Designing a nanobody against a carrier domain-containing protein

The target is a carrier domain-containing protein from Actinomycetota, possibly a single domain of it: MTPQRARELVEAALTRVAPDADLAALAPDADIREALELDSLDFLTYVETLSESSGCRIEEDDYPAFTTVAGGADFLVAHASAP

The starting nanobody, numbered sequentially rather than by an antibody scheme, is: EVQLLESGGGEVQPGGSLRLSCAASGFTSKPLYMSWYRQAPGKQREWVSTIRITGGAYYAESVKGRFTISRDNAKNTLYLQMSSLRAEDTAVYYCAATTNYVPFPDRMRESDVDYWGQGTLVTVKP

Co-folded model of the target and the binder:
């Protein structure tokens, strides 16, 4: 998976749980739960959406990486085969 | 087992260039971050540069504009292109890998490193 594709998947999953968010204004290392005001259910929905779209299994120990857009993209690139 | 093997060190004149390489093997998943550190004689080891698996790169202020970190994920190889070298760049340079997420990749700490290479010596003549 390319870095560009990984970011696209992360942003698509975020748009599902925060459809009004301005993701372009979001710093790549910003905590998305604070910046987008996600509750626990929103965060779980985001992670499950991303697990489905990427085919990556995401476990609770992996969740810290998914609190930022940049961290989520890194995880997807590390755990996916070539694009 | 995980191994990091540095190469490319040597002697160079001030203003010269060197390219360091680090061959990585034995990882189950590719590390999220790879870094260079250096240790001058009698000093503490210091962070030089980090690159994310997605390509984002970060540099210590002392090397910005002179050093370029890059990474070939397909070959599991990390590089450091050093130019405009100065006497204060003389050190043993260490390859490092971090397998887990860290919150501040722009100021990596030694405690964030999971694996170290053996080091390669760079000497910039006075």
């Amino acid at each position: 998976m390319t870095p560009q594709r990984a970011r696209e998947l992360v942003e698509a999953a975020l748009t599902r749980v925060a459809p009004d968010a301005d993701l372009a204004a979001l710093a790549p290392d910003a905590d998305i739960r604070e910046a987008l005001e996600l509750d626990s259910l929103d965060f779980l929905t985001y992670v499950e959406t991303l697990s489905e779209s990427s085919g990556c299994r995401i476990e609770e120990d992996d969740y810290p990486a998914f609190t930022t857009v940049a961290g989520g993209a890194d995880f997807l690139v590390a755990h996916a085969s070539a694009p | 087992e995980v191994q990091l093997l540095e190469s490319g060190g040597g002697e160079v004149q001030p203003g010269g260039s060197l390219r360091l390489s680090c061959a990585a093997s034995g990882f189950t998943s590719k590390p999220l971050y790879m870094s260079w550190y250096r240790q001058a004689p009698g000093k503490q080891r210091e962070w030089v540069s980090t690159i994310r698996i997605t390509g984002g790169a970060y540099y210590a202020e002392s090397v910005k504009g002179r050093f370029t970190i890059s990474r070939d994920n397909a070959k599991n190889t990390l590089y450091l292109q050093m130019s405009s070298l100065r006497a204060e760049d003389t050190a043993v340079y260490y390859c490092a890998a971090t397998t887990n997420y860290v919150p501040f990749p722009d100021r990596m700490r030694e405690s964030d490193v999971d694996y170290w290479g053996q080091g390669t010596l760079v000497t910039v003549k006075p």

All structures and outcomes here are computed, so read every effect on binding as a prediction rather than a measurement.

1. Q: With the starting nanobody as the template, would it bind better or worse after the edits L32->Y/I53->Y? A: Far worse, by prediction. In the template, L32 in the CDR1 loop rests against target D74, and I53 in CDR2 lies along a target helix at D74, V77 and A78. The edited binder has no reliable placement on the target. The tyrosines may be too bulky, though neither is tested alone.

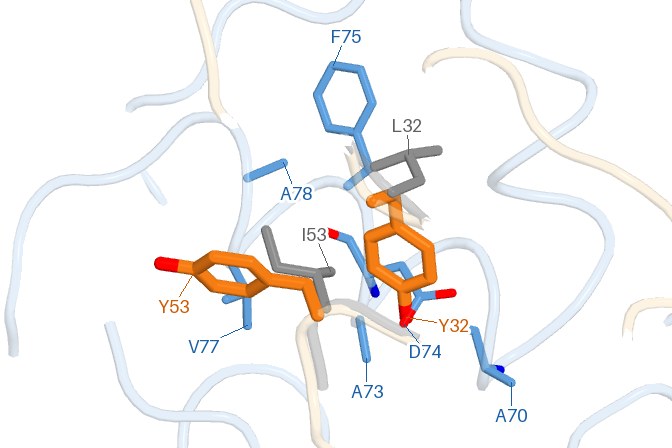
L32->Y/I53->Y is overlaid on the template's pose near target D74, V77 and A78, with old side chains gray, new ones orange and target residues blue. Each close-up shows one of several predicted models, with close polar atoms joined by dashes; only those that persist from model to model count as bonds in the text.

2. Q: Assume L32->Y/I53->L/Y101->S is introduced. Is binding predicted to drop? A: Yes, it is predicted to drop steeply, and no convincing complex emerges. Besides altering the binder's contacts around target D74, this design removes the CDR3 ring that covers target P64, A65 and G71. Serine probably cannot fill that space, but any of the edits could contribute.

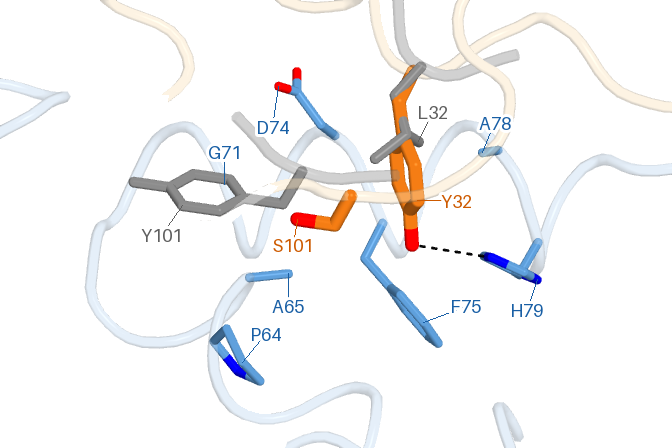
L32->Y and Y101->S appear with target P64, A65, G71 and D74.

3. Q: In what direction, if any, would I53->L alone move binding? A: Sharply downward, in the prediction. Isoleucine fits against target D74, V77 and A78, whereas leucine leaves the binder's position uncertain. Both are hydrophobic and equal in size, so shape is the likely cause: isoleucine branches at the beta carbon, next to the backbone, and leucine branches one carbon farther out.

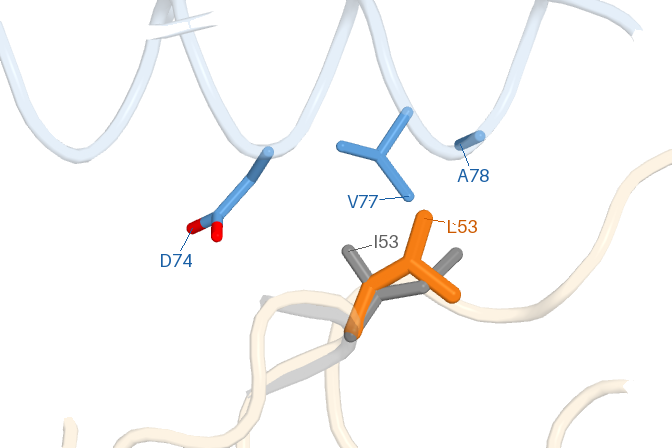
I53->L is overlaid on the template's pose beside target D74, V77 and A78.

4. Q: Would the binder bind better or worse after Y101->L? A: Much worse, as modelled. Tyrosine lies over target P64, A65 and G71, and with leucine no dependable arrangement is found. Flat aromatic rings often pack well on proline and small residues, which suggests that hydrophobicity alone is not enough for this patch.

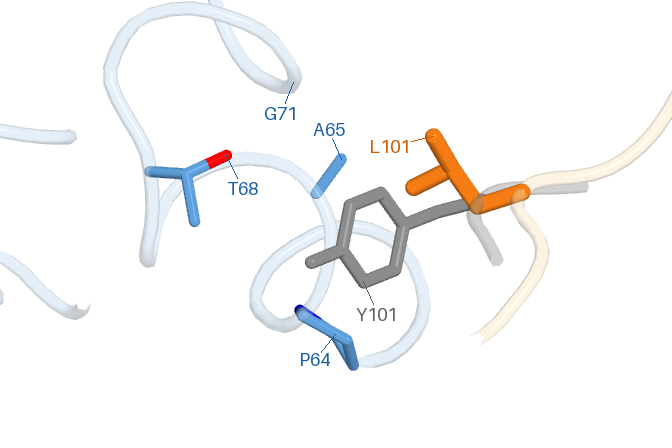
Y101->L is shown with target P64, A65, T68 and G71.

5. Q: Suppose R52->S is introduced. Is binding predicted to drop? A: Yes, it is predicted to drop. The binder's R52, in CDR2, forms salt bridges with target D29 and D74 and leans on A70 and D74. Serine is short and uncharged, so losing that charge pairing plausibly explains why the binder no longer settles into a clear position.

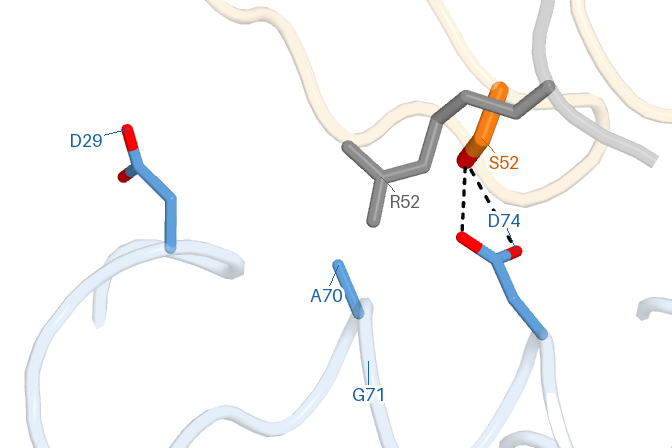
R52->S is shown with target D29, A70 and D74.

6. Q: Which way, if any, would L32->F/R52->P move binding? A: Far downward, by prediction, with no trustworthy pose. Proline cannot replace arginine's salt bridges to target D29 and D74, and it may also distort the CDR2 backbone. Phenylalanine adds bulk where leucine meets target D74, but its share of the loss is unknown.

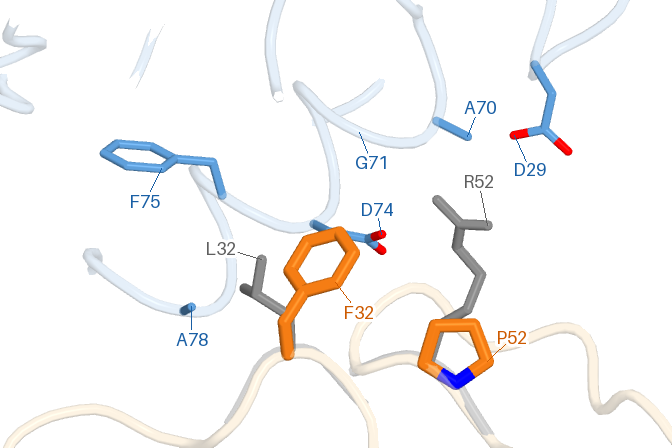
L32->F/R52->P is overlaid on the template's pose near target D29, A70 and D74.

7. Q: Would binding be better or worse after I53->Y/Y101->G? A: It is expected to be far worse. A large ring replaces the isoleucine against target D74, V77 and A78, while glycine leaves no side chain to cover target P64, A65 and G71. The binder cannot be placed reliably, perhaps because one site is crowded and the other emptied.

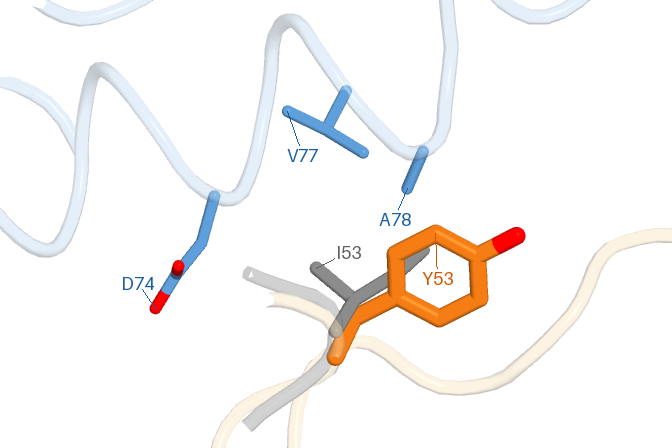
I53->Y is shown beside target D74, V77 and A78.

8. Q: Assume L32->H/R52->G/T54->F is introduced. Is binding predicted to fall? A: Yes, a large fall is predicted, and the bound arrangement becomes unclear. All the original residues meet target D74: L32 by packing, R52 by a salt bridge and T54 by a hydrogen bond. T54, in CDR2, also nestles against target P3, A73 and V77. Together the edits probably dismantle the network around that aspartate.

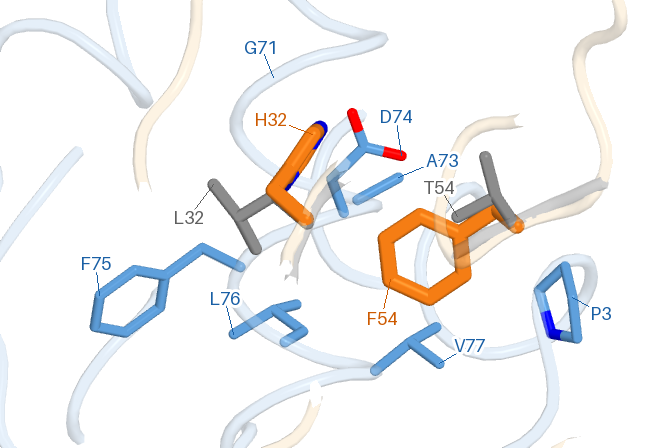
T54->F and L32->H are overlaid on the template's pose near target P3, A73, D74 and V77.

9. Q: In what direction, if any, would K30->I/D114->N move binding? A: Downward, as computed. The binder's K30, in CDR1, only grazes target A78, and its D114, in CDR3, makes no lasting contact. The edited binder has no well-defined pose, which such sparse contacts do not explain.

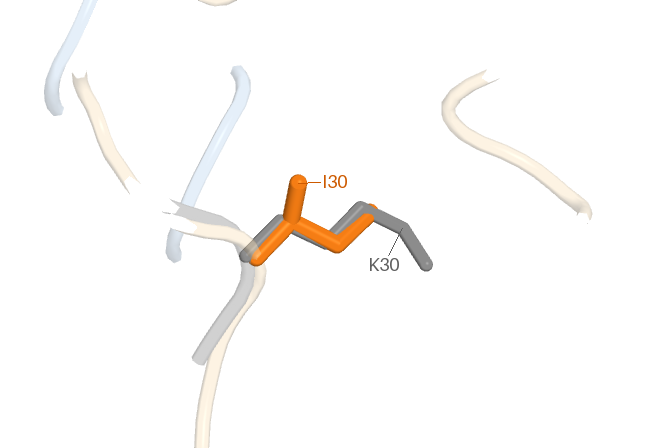
K30->I is shown with no target residue near enough to draw.

10. Q: Would the binder bind better or worse after Y33->K/T54->Q? A: Far worse, by prediction, and no credible complex appears. Y33 in CDR1 merely brushes target D74, but T54 hydrogen-bonds to it while fitting among target P3, A73 and V77. Glutamine is also polar but may be too long for that niche, although the lysine could matter too.

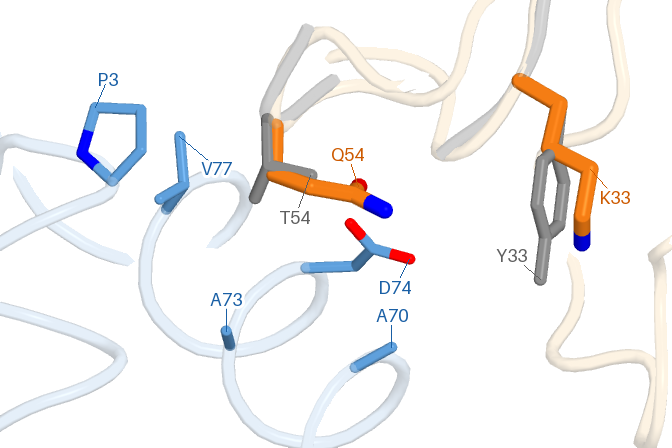
Y33->K/T54->Q is overlaid on the template's pose near target P3, A73, D74 and V77.

11. Q: Suppose S29->H/Y101->W is introduced. Is binding predicted to drop? A: No, it is predicted to rise, and this design becomes the template. In CDR1, serine hardly reaches target A78 and H79, whereas histidine packs against H79. Tryptophan keeps tyrosine's contacts with target P64 and A65 but not G71. The added reach in CDR1, the broader ring in CDR3 or both may account for the gain.

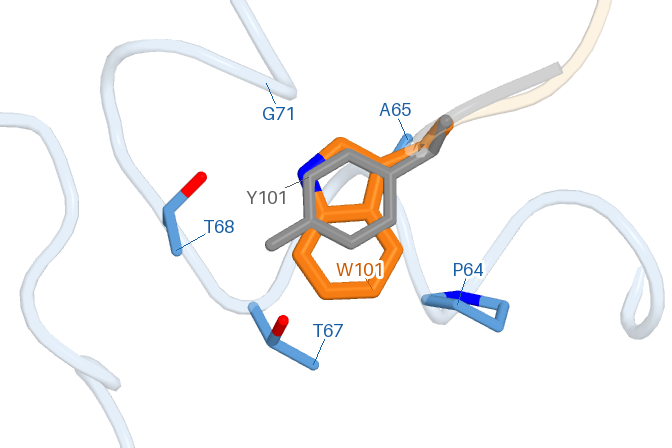
Y101->W is shown with target P64, A65 and G71.

12. Q: Which way, if any, would Y33->H move binding? A: Upward, in the prediction, so H33 joins H29 and W101 in the template. Both tyrosine and the smaller histidine only skim target D74, so the contacts do not reveal why the edit helps.

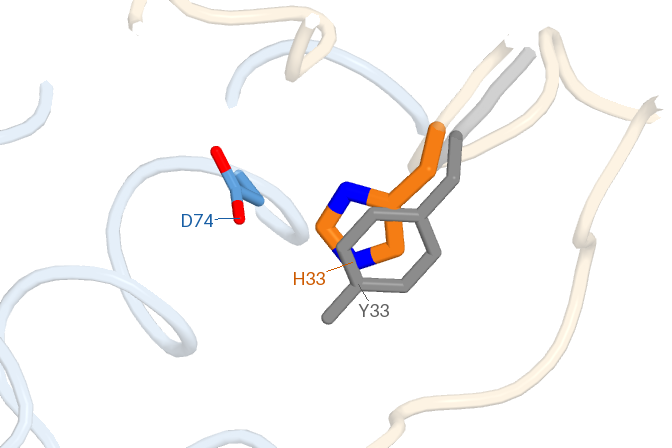
Y33->H is shown beside target D74.

13. Q: Would binding be better or worse after K30->I alone? A: Much worse, as modelled, and the template keeps its lysine. Either side chain makes only glancing contact with target A78. The edit removes a positive charge without adding real packing, but the contacts do not account for so large a loss.

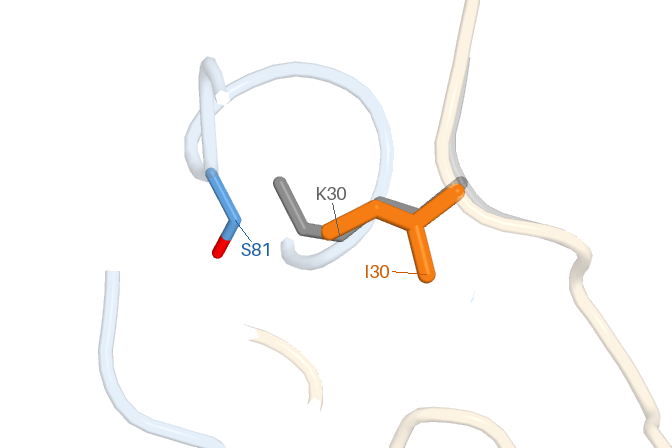
K30->I is shown with target S81.

14. Q: Assume H29->P/R52->Q/W101->F is introduced. Is binding predicted to drop? A: Yes, a severe drop is predicted, with the binder's placement unresolved. The edits remove the histidine that meets target H79, neutralize the partner of target D29 and D74, and shrink the ring on target P64 and A65. Design 5 makes the lost charge a reasonable suspect, so this says little about phenylalanine itself.

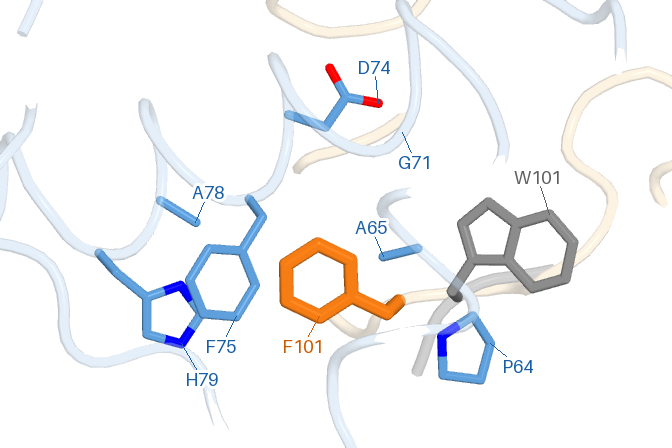
W101->F is shown with target residues including P64, A65 and G71.

15. Q: In what direction, if any, would I53->M/W101->I move binding? A: Steeply downward, by prediction, leaving no reliable pose. Methionine puts a flexible, unbranched chain where isoleucine meets target D74, V77 and A78, and the other edit takes the ring away from target P64 and A65. Designs 3 and 4 suggest that either change could be costly.

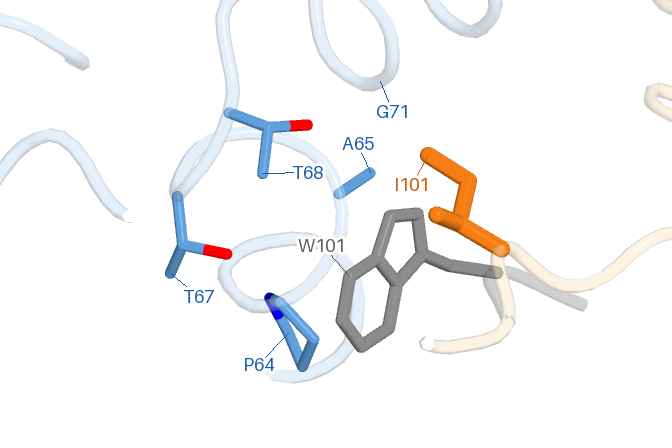
W101->I is overlaid on the template's pose near target P64, A65 and G71.

16. Q: Would the binder bind better or worse after K30->I/I53->V/D106->G? A: Better, as computed, and all three edits enter the template. I30 now packs against target A78, which lysine only grazes, and the binder's H29 gains contact with target A82. Valine, beta-branched like isoleucine, preserves the contacts with target D74, V77 and A78. Position 106 in CDR3 has no steady contact before or after. Since K30->I alone is unfavorable, its companions may let the loops sit differently, but no single edit can take the credit.

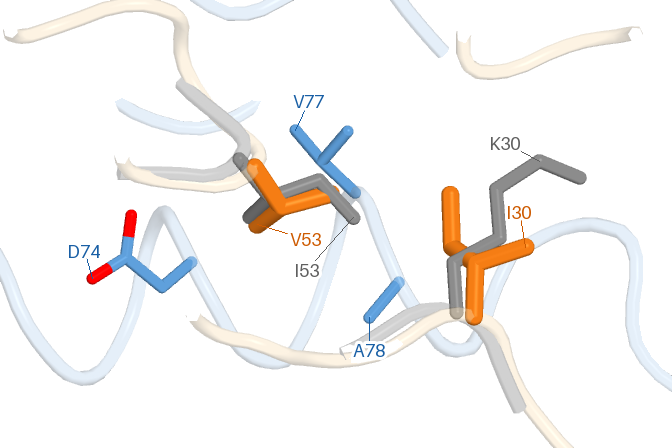
K30->I and I53->V appear with target D74, V77 and A78.

17. Q: Suppose W101->D is introduced. Is binding predicted to fall? A: Yes, it is predicted to fall a long way. Tryptophan covers target P64 and A65, while aspartate retains only A65. A small, charged side chain is probably a poor match for this nonpolar patch, since it covers less surface and is costly to pull out of water.

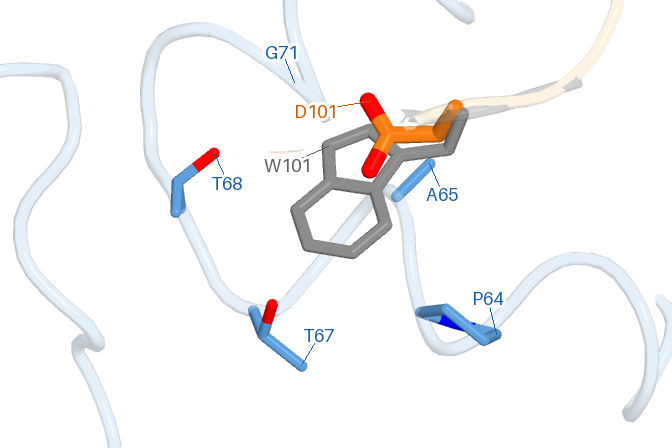
W101->D is shown with target P64, A65 and G71.

18. Q: Which way, if any, would I30->V/T54->K move binding? A: Far downward, as modelled, with no clear bound position. Valine shortens the side chain resting on target A78. Lysine might seem a natural partner for target D74, but it is probably too long to reproduce threonine's hydrogen bond and close fit by target P3, A73 and V77. The two effects cannot be separated here.

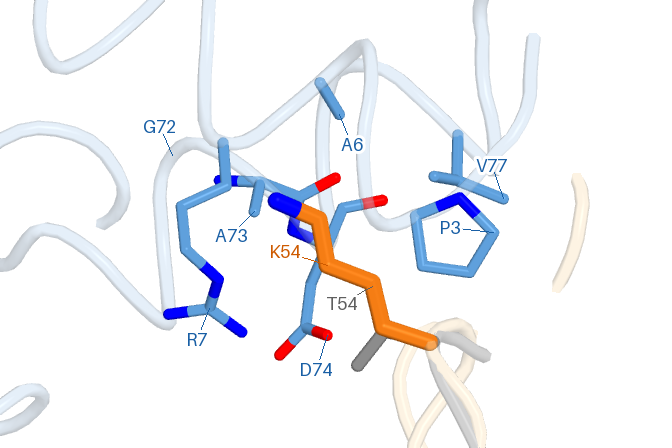
T54->K is overlaid on the template's pose near target P3, A73, D74 and V77.

19. Q: Would binding be better or worse after H29->V/T54->I/W101->V? A: It is expected to be far worse, and the modelled complex is uncertain. Isoleucine shares threonine's branching but has no hydroxyl to offer target D74. The valines replace rings that reach target H79 and A82 from CDR1 and target P64 and A65 from CDR3. Any of these changes could contribute.

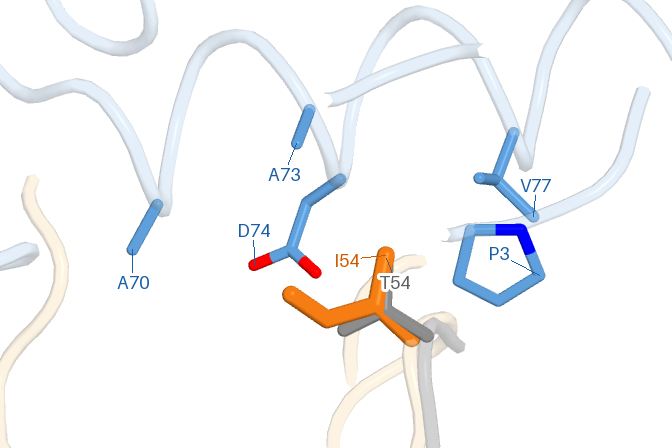
T54->I is shown with target P3, A73, D74 and V77.

The best design overall is design 16, which carries S29->H/K30->I/Y33->H/I53->V/Y101->W/D106->G. It is predicted to bind far better than the starting nanobody, and its interface is modelled with confidence.

Its sequence is: EVQLLESGGGEVQPGGSLRLSCAASGFTHIPLHMSWYRQAPGKQREWVSTIRVTGGAYYAESVKGRFTISRDNAKNTLYLQMSSLRAEDTAVYYCAATTNWVPFPGRMRESDVDYWGQGTLVTVKP

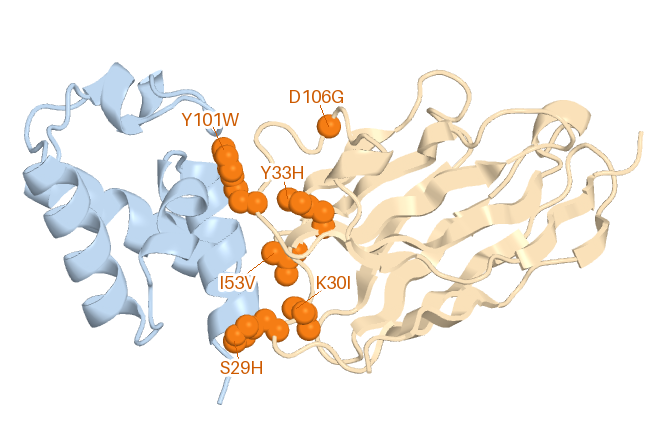
The whole final complex shows the target in pale blue and the binder in pale orange, with side chains that differ from the start as orange spheres.

The predictions favor a binder organized around target D74. Binder position 52 favors arginine, which forms salt bridges with target D29 and D74. Position 53 appears to need a compact, beta-branched hydrophobic residue, isoleucine or valine, against target D74, V77 and A78. The binder's T54 supplies a hydrogen bond to D74 from a small side chain, and its L32 adds packing. Every design replacing either fares far worse, though always alongside other edits.

Around that core, the predictions favor a large aromatic ring at binder position 101, tyrosine or tryptophan, over target P64 and A65. In CDR1 they favor histidine at 33, for reasons the contacts leave open, and the best design uses H29 to reach target H79 and A82. Isoleucine at 30 packs against target A78, but is favored only in the company of the binder's V53 and G106.

The changes to avoid, on these predictions, are removing the charge at binder position 52, giving up beta branching at 53, enlarging 32 or 54, and putting a small, aliphatic or acidic side chain at 101.